Designing a minibinder against an HTH cro/C1-type domain-containing protein

Target, an HTH cro/C1-type domain-containing protein: MSKELKIIKAKIKTRLIELDMTQSELAKQVFVAPSVISELLKYGKGSDYVKEKVVDILGIENPWINH

Starting binder: SERMRRENYGLLMSIRNKAVARYGKARADKLAENVDLEEEGSADDHELNAFLFLVSMNHHGIDIKEFVASLDITPEQRAKGEELVAEAKAAAAQ

All structures and binding effects described here were computed, and none was measured.

Step 1. The Glu47Asp, Leu48Ile and Val55Leu variant was compared with the starting baseline, and its predicted binding was far worse. In the binder's third helix, Glu47 had formed a salt bridge with target Lys6, Leu48 had rested on target Lys9 and Ala10, and Val55 on target Ile17. The edits looked conservative, yet the variant could not be placed reliably on the target.

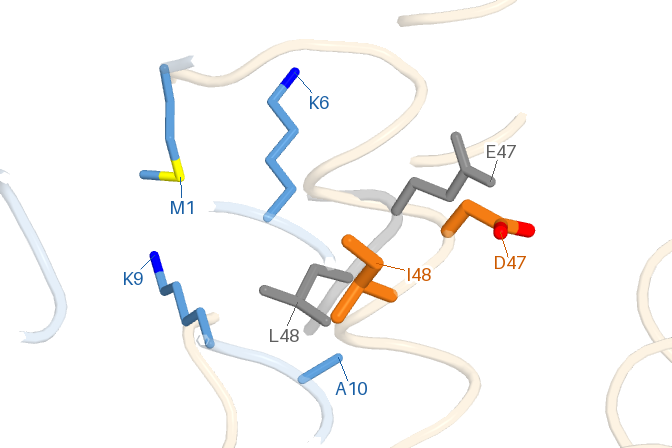
Leu48Ile and Glu47Asp near target Lys6, Lys9 and Ala10, with old side chains gray, new ones orange and target residues blue. Here and below, any dashes link polar atoms that lie close in one sampled model; the text counts only contacts that most of the models share.

Step 2. Following His59Arg, predicted binding was greatly reduced. Like histidine, arginine lay against target Ile17 and Glu18 and hydrogen-bonded to the latter's backbone. Elsewhere, binder Glu47 lost its salt bridge, His60 lost a hydrogen bond to target Asp20, and Glu33 approached that aspartate's like charge. The long, charged side chain may have shifted the whole binder.

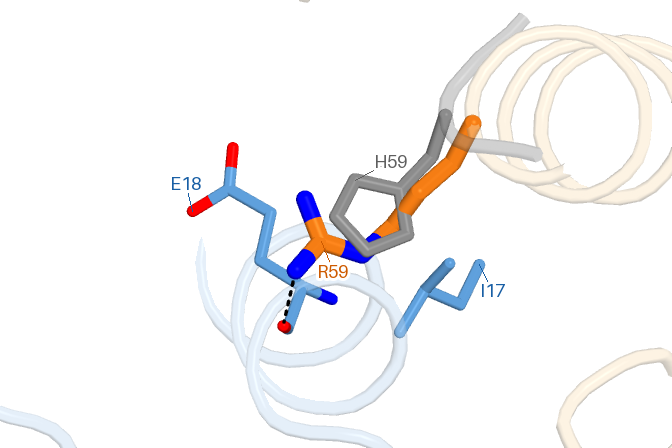
His59Arg beside target Ile17 and Glu18.

Step 3. Asp45Asn, His59Glu and His60Asn were expected to leave the binder holding the target far less tightly. No dependable pose emerged. Asp45 had only grazed target Met1 and Lys9, whereas both histidines had supplied hydrogen bonds. A glutamate near target Glu18 might have been repelled, but that edit was not tested alone.

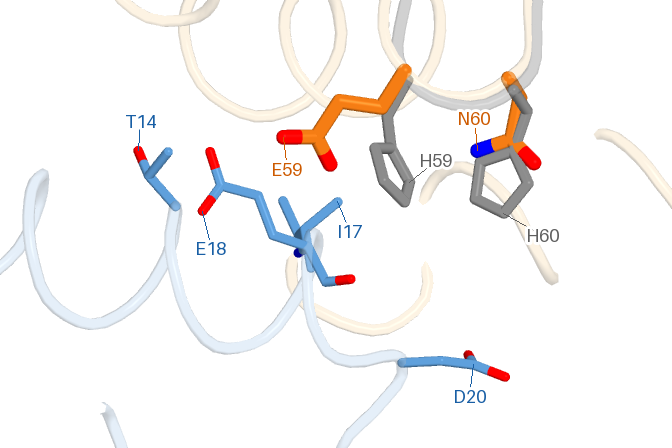
His59Glu and His60Asn near target Ile17, Glu18 and Asp20.

Step 4. With Leu48Ile alone, modelled binding was judged far worse than the baseline's. The side chain left target Lys9 and Ala10 for Lys6, and farther along the binder's helix His59 and His60 lost their hydrogen bonds. Isoleucine is as hydrophobic as leucine but branches nearer the backbone, so shape probably mattered here.

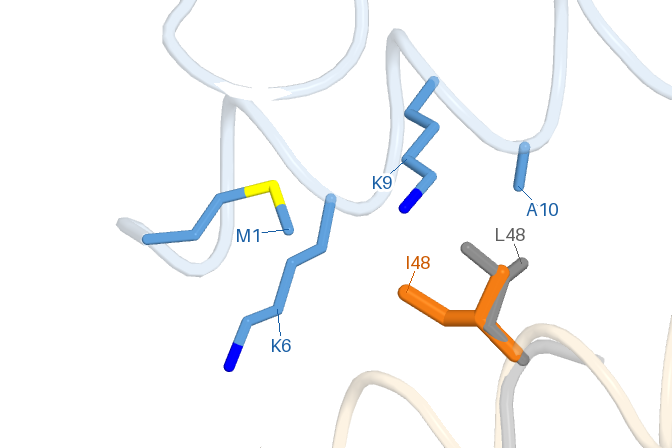
Leu48Ile among target Met1, Lys6, Lys9 and Ala10.

Step 5. After Asn34Asp, Glu47Tyr and Ala91Ser, predicted binding fell sharply. From a binder loop, Asn34 had touched target Ile17 and hydrogen-bonded to the backbone of target Met21. Aspartate lacks its amide donor, and tyrosine could not replace Glu47's salt bridge. Ala91, in the fifth helix, had merely brushed target Glu18. With no credible pose, the causes remained unresolved.

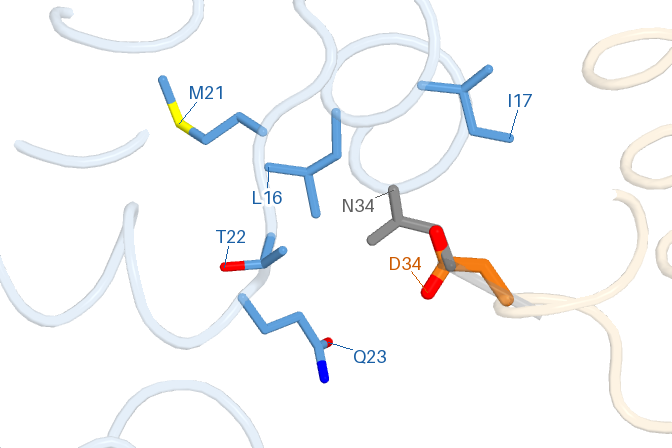
Asn34Asp near target Leu16, Ile17 and Met21.

Step 6. Ser56Asn was predicted to leave the binder attached much more weakly. Serine had sat against target Ile17, and this single edit left no convincing arrangement of the complex. The position plausibly had little room for a larger side chain.

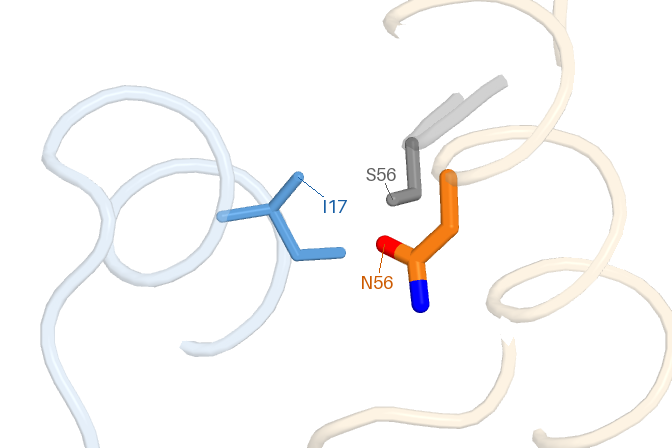
Ser56Asn beside target Ile17.

Step 7. The Asp45Glu and Val55Ala variant was judged worse than the baseline in predicted binding. Glu45 reached target Met1, but Ala55 scarcely reached target Ile17, which also lost contact with binder Asn34. Binder His59 moved its hydrogen bond from the backbone of target Glu18 to that of Ile17. Thinner cover over this hydrophobic residue was a likely, though unisolated, cause.

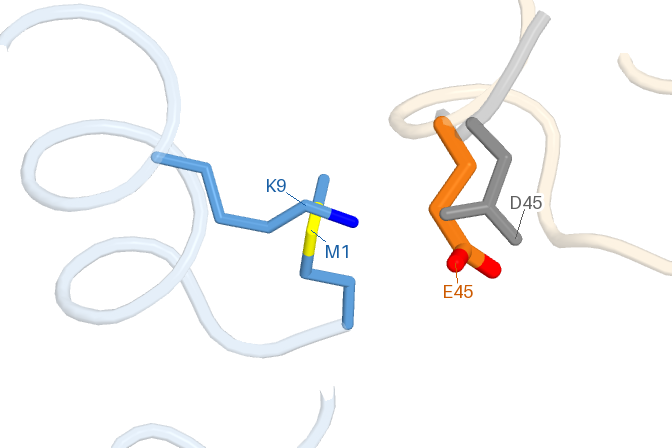
Asp45Glu near target Met1 and Lys9.

Step 8. Following Asn34Phe and Asp45Leu, computed binding was much reduced. Both edits replaced polar side chains with hydrophobic ones, and the binder found no reliable placement. Phenylalanine might have suited target Ile17, but its ring could not reproduce asparagine's hydrogen bond to the backbone of target Met21.

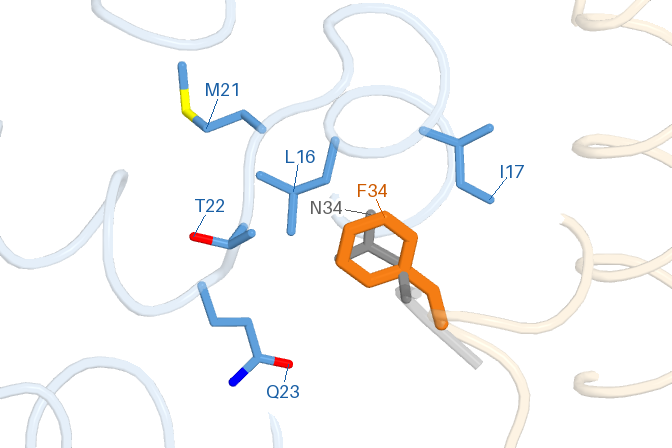
Asn34Phe near target Leu16, Ile17 and Met21.

Step 9. Glu33Asp, Asn34Ser and Leu52Asn were expected to loosen binding greatly. Glu33 had leaned on target Thr22, and Leu52, in the third helix, on target Lys13 and Ile17. The loop edits shortened their side chains, while Asn52 put a polar group where a hydrophobic one had been. No trustworthy pose remained to distinguish these effects.

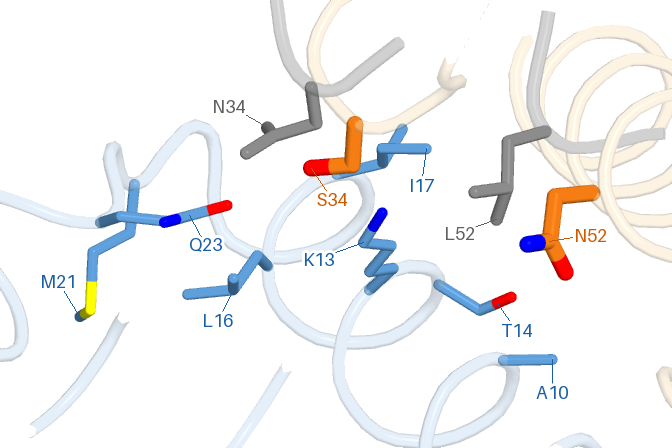
Asn34Ser and Leu52Asn near target Lys13, Ile17 and Met21.

Step 10. The Asn34Gln and Glu87Ala variant was judged better in predicted binding and became the baseline. Glutamine kept the contact with target Ile17 and the hydrogen bond to target Met21, and also reached target Leu16. Binder Lys30 gained a salt bridge with target Asp20, although His60 lost its bond to that residue and Glu33 drew near its like charge. Position 87 had no steady target contact before or after, so the longer amide was the likelier contributor, though it was not tested alone.

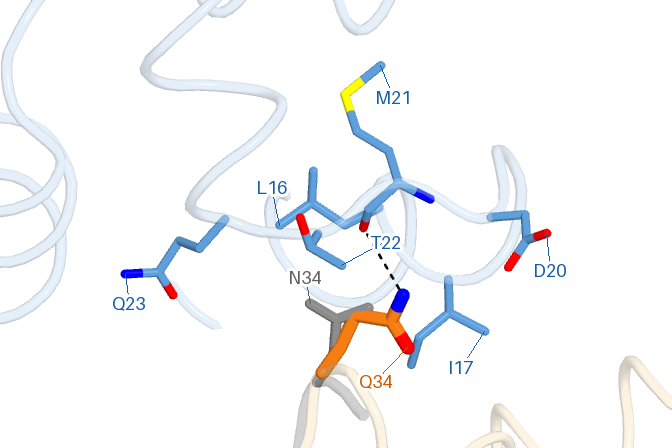
Asn34Gln among target Leu16, Ile17, Asp20 and Met21.

Step 11. With Lys30Glu, Ser56Tyr and Ala91Gly, predicted binding dropped steeply. Reversing the charge at position 30, in the second helix, removed the salt bridge to target Asp20, and Gly91 made no lasting contact. Tyr56 still touched target Ile17, but its bulk may have displaced the binder, whose Glu47 lost its salt bridge. Hydrogen bonds gained by binder Gln34 and His60 did not compensate.

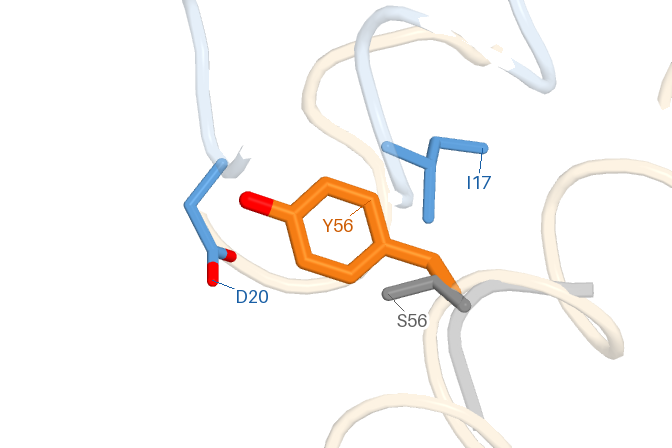
Ser56Tyr near target Ile17 and Asp20.

Step 12. Leu52Lys and Val55Trp were predicted to leave the binder gripping far less tightly, and no pose could be trusted. Lysine put a positive charge where leucine had met target Lys13, while tryptophan added a large double ring beside target Ile17. Repulsion, crowding or both could have been responsible.

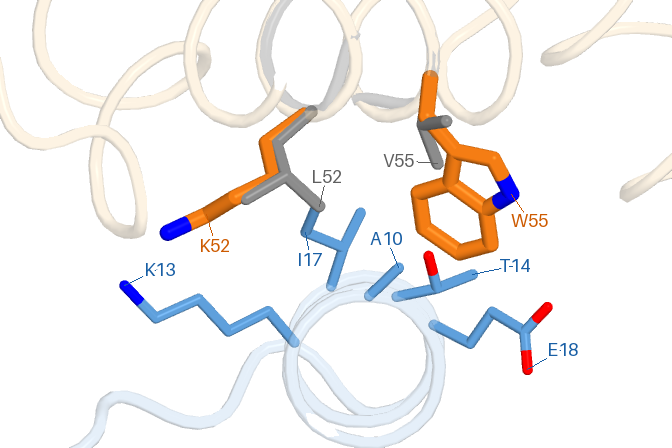
Leu52Lys and Val55Trp laid onto the baseline's pose, near target Lys13, Thr14 and Ile17.

Step 13. The Asp45Asn variant was judged better in modelled binding and was carried forward. In the baseline, Asp45 had come to form a salt bridge with target Lys9, whereas asparagine rested on target Met1. Binder Gln34 gained packing and a backbone hydrogen bond with target Lys13, plus a hydrogen bond to target Gln23. Binder Lys30 lost its salt bridge to target Asp20, but Glu33 also escaped that residue's like charge. The benefit seemed to come from the interface resettling.

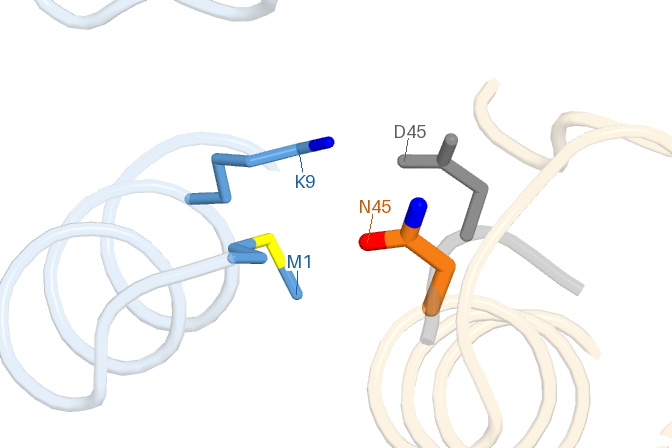
Asp45Asn near target Met1 and Lys9.

Step 14. Following Glu33Lys, Asp44Ile and Leu48His, predicted binding was severely reduced, and the complex had no well-defined pose. Isoleucine could not keep Asp44's salt bridge with target Lys6, and histidine put a polar ring where leucine had covered target Lys6, Lys9 and Ala10. The charge reversal beside target Thr22 could also have contributed.

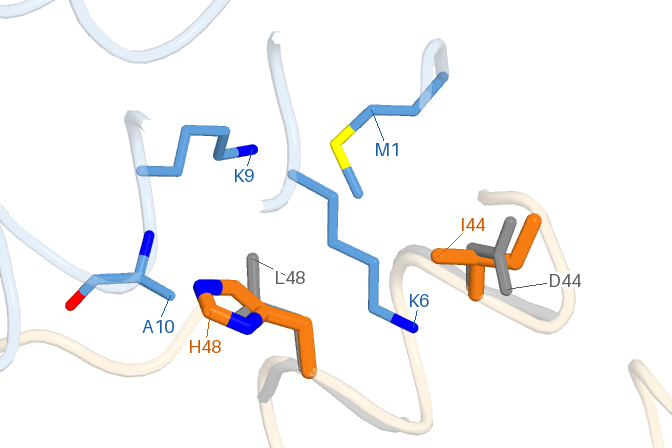
Leu48His and Asp44Ile laid onto the baseline's pose, near target Lys6, Lys9 and Ala10.

Step 15. Asp36Glu, Asn45Glu and Val55Phe were expected to leave the binder holding the target more tightly, and all three entered the baseline. Asp36, in the loop, had made no steady contact, but the longer glutamate formed salt bridges with target Lys9 and Lys13. Phe55 spread across target Thr14, Ile17 and Glu18, where valine had reached only Ile17, and Glu45 stayed on target Met1. Binder Phe51 gained contact with target Thr14, while Leu52 left target Ile17 and His60 lost a hydrogen bond to target Asp20. Charge pairing and broader packing were both plausible sources of the gain.

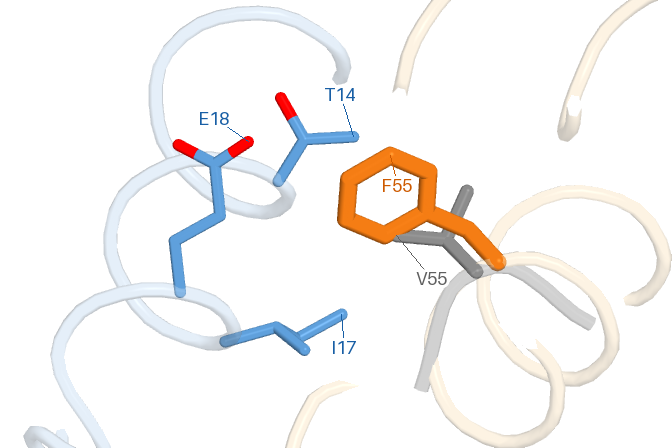
Val55Phe beside target Thr14, Ile17 and Glu18.

Step 16. The Lys30Asn, Glu38Ala and Ser42Asp variant was judged about equivalent in predicted binding, so the baseline stood. Position 30 lost a faint contact with target Asp20, and position 38 stayed out of steady contact. In the loop, Asp42 settled against target Met1, which serine had only grazed, and hydrogen-bonded to its backbone. Binder Glu45 also paired with target Lys9. These added contacts brought no evident net benefit.

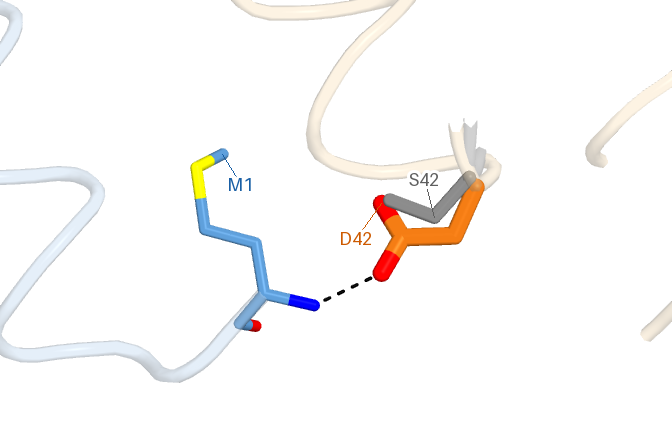
Ser42Asp beside target Met1.

Step 17. After Glu36Tyr, Glu45Asp and Leu52Tyr, computed binding was greatly reduced. Tyr36 gave up the salt bridges with target Lys9 and Lys13. Asp45 paired with target Lys9, and Tyr52 touched target Ala10 as well as Lys13, but binder Gln34 and Leu48 lost some packing and Glu47 lost its salt bridge. Lost charge pairing and crowding at position 52 may both have counted.

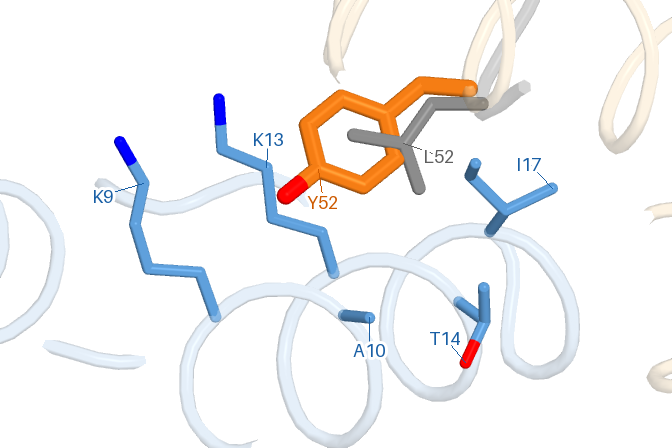
Leu52Tyr near target Ala10, Lys13 and Ile17.

Step 18. His59Gln was predicted to leave the binder holding about as tightly, and the baseline was kept. Glutamine stayed on target Ile17 but lost contact with target Glu18, which therefore seemed dispensable at this position. A neutral, medium-sized side chain was tolerated where arginine, on an earlier baseline, had not been.

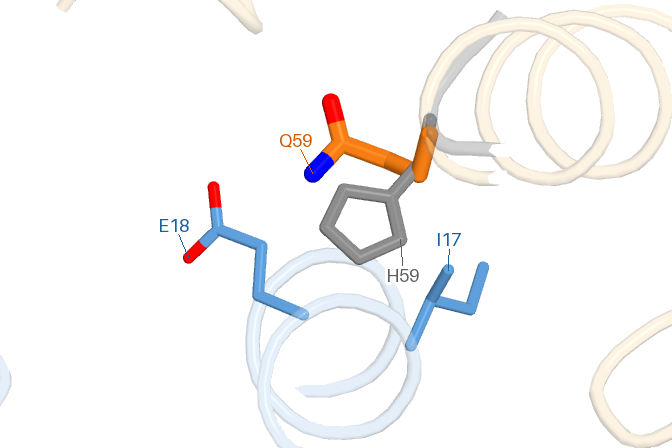
His59Gln beside target Ile17 and Glu18.

The best design was that of step 15, which differed from the start by Asn34Gln, Asp36Glu, Asp45Glu, Val55Phe and Glu87Ala. Its predicted binding was far better than the start's, and its interface was modelled with confidence.

Final binder: SERMRRENYGLLMSIRNKAVARYGKARADKLAEQVELEEEGSADEHELNAFLFLFSMNHHGIDIKEFVASLDITPEQRAKGEELVAAAKAAAAQ

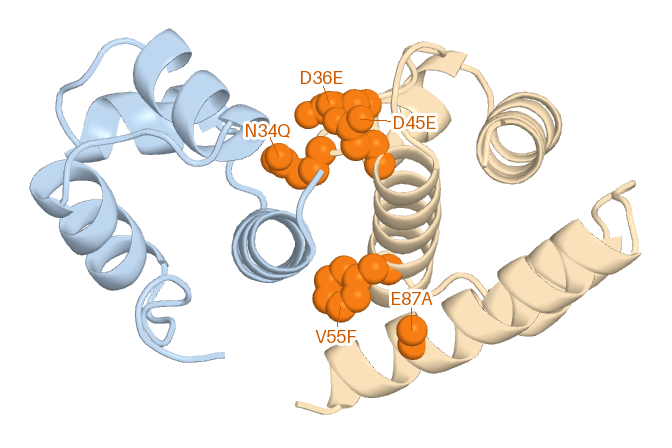
The final complex, with the target pale blue, the binder pale orange and side chains that differ from the start as orange spheres.

The predictions favored a binder that laid hydrophobic side chains along the target helix from Lys6 to Glu18 and met its lysines with acids. On the binder, that meant Leu48 over target Lys9 and Ala10, Leu52 on target Lys13, Phe51 on target Thr14, and Phe55 with a small Ser56 around target Ile17. Binder Asp44 and Glu47 paired with target Lys6, and Glu36 reached target Lys9 and Lys13. Position 34 appeared to need a neutral amide, with the best design's glutamine linking target Lys13, Leu16, Ile17, Met21 and Gln23. Position 59 accepted histidine or glutamine, while position 45, beside target Met1, accommodated asparagine or glutamate.

The clearest edits to avoid, each predicted to be very costly on its own, were isoleucine at binder position 48, asparagine at 56 and arginine at 59. Evidence from combined edits also argued, less firmly, against replacing Leu52, losing the amide at 34 or removing the acids that faced the target's lysines.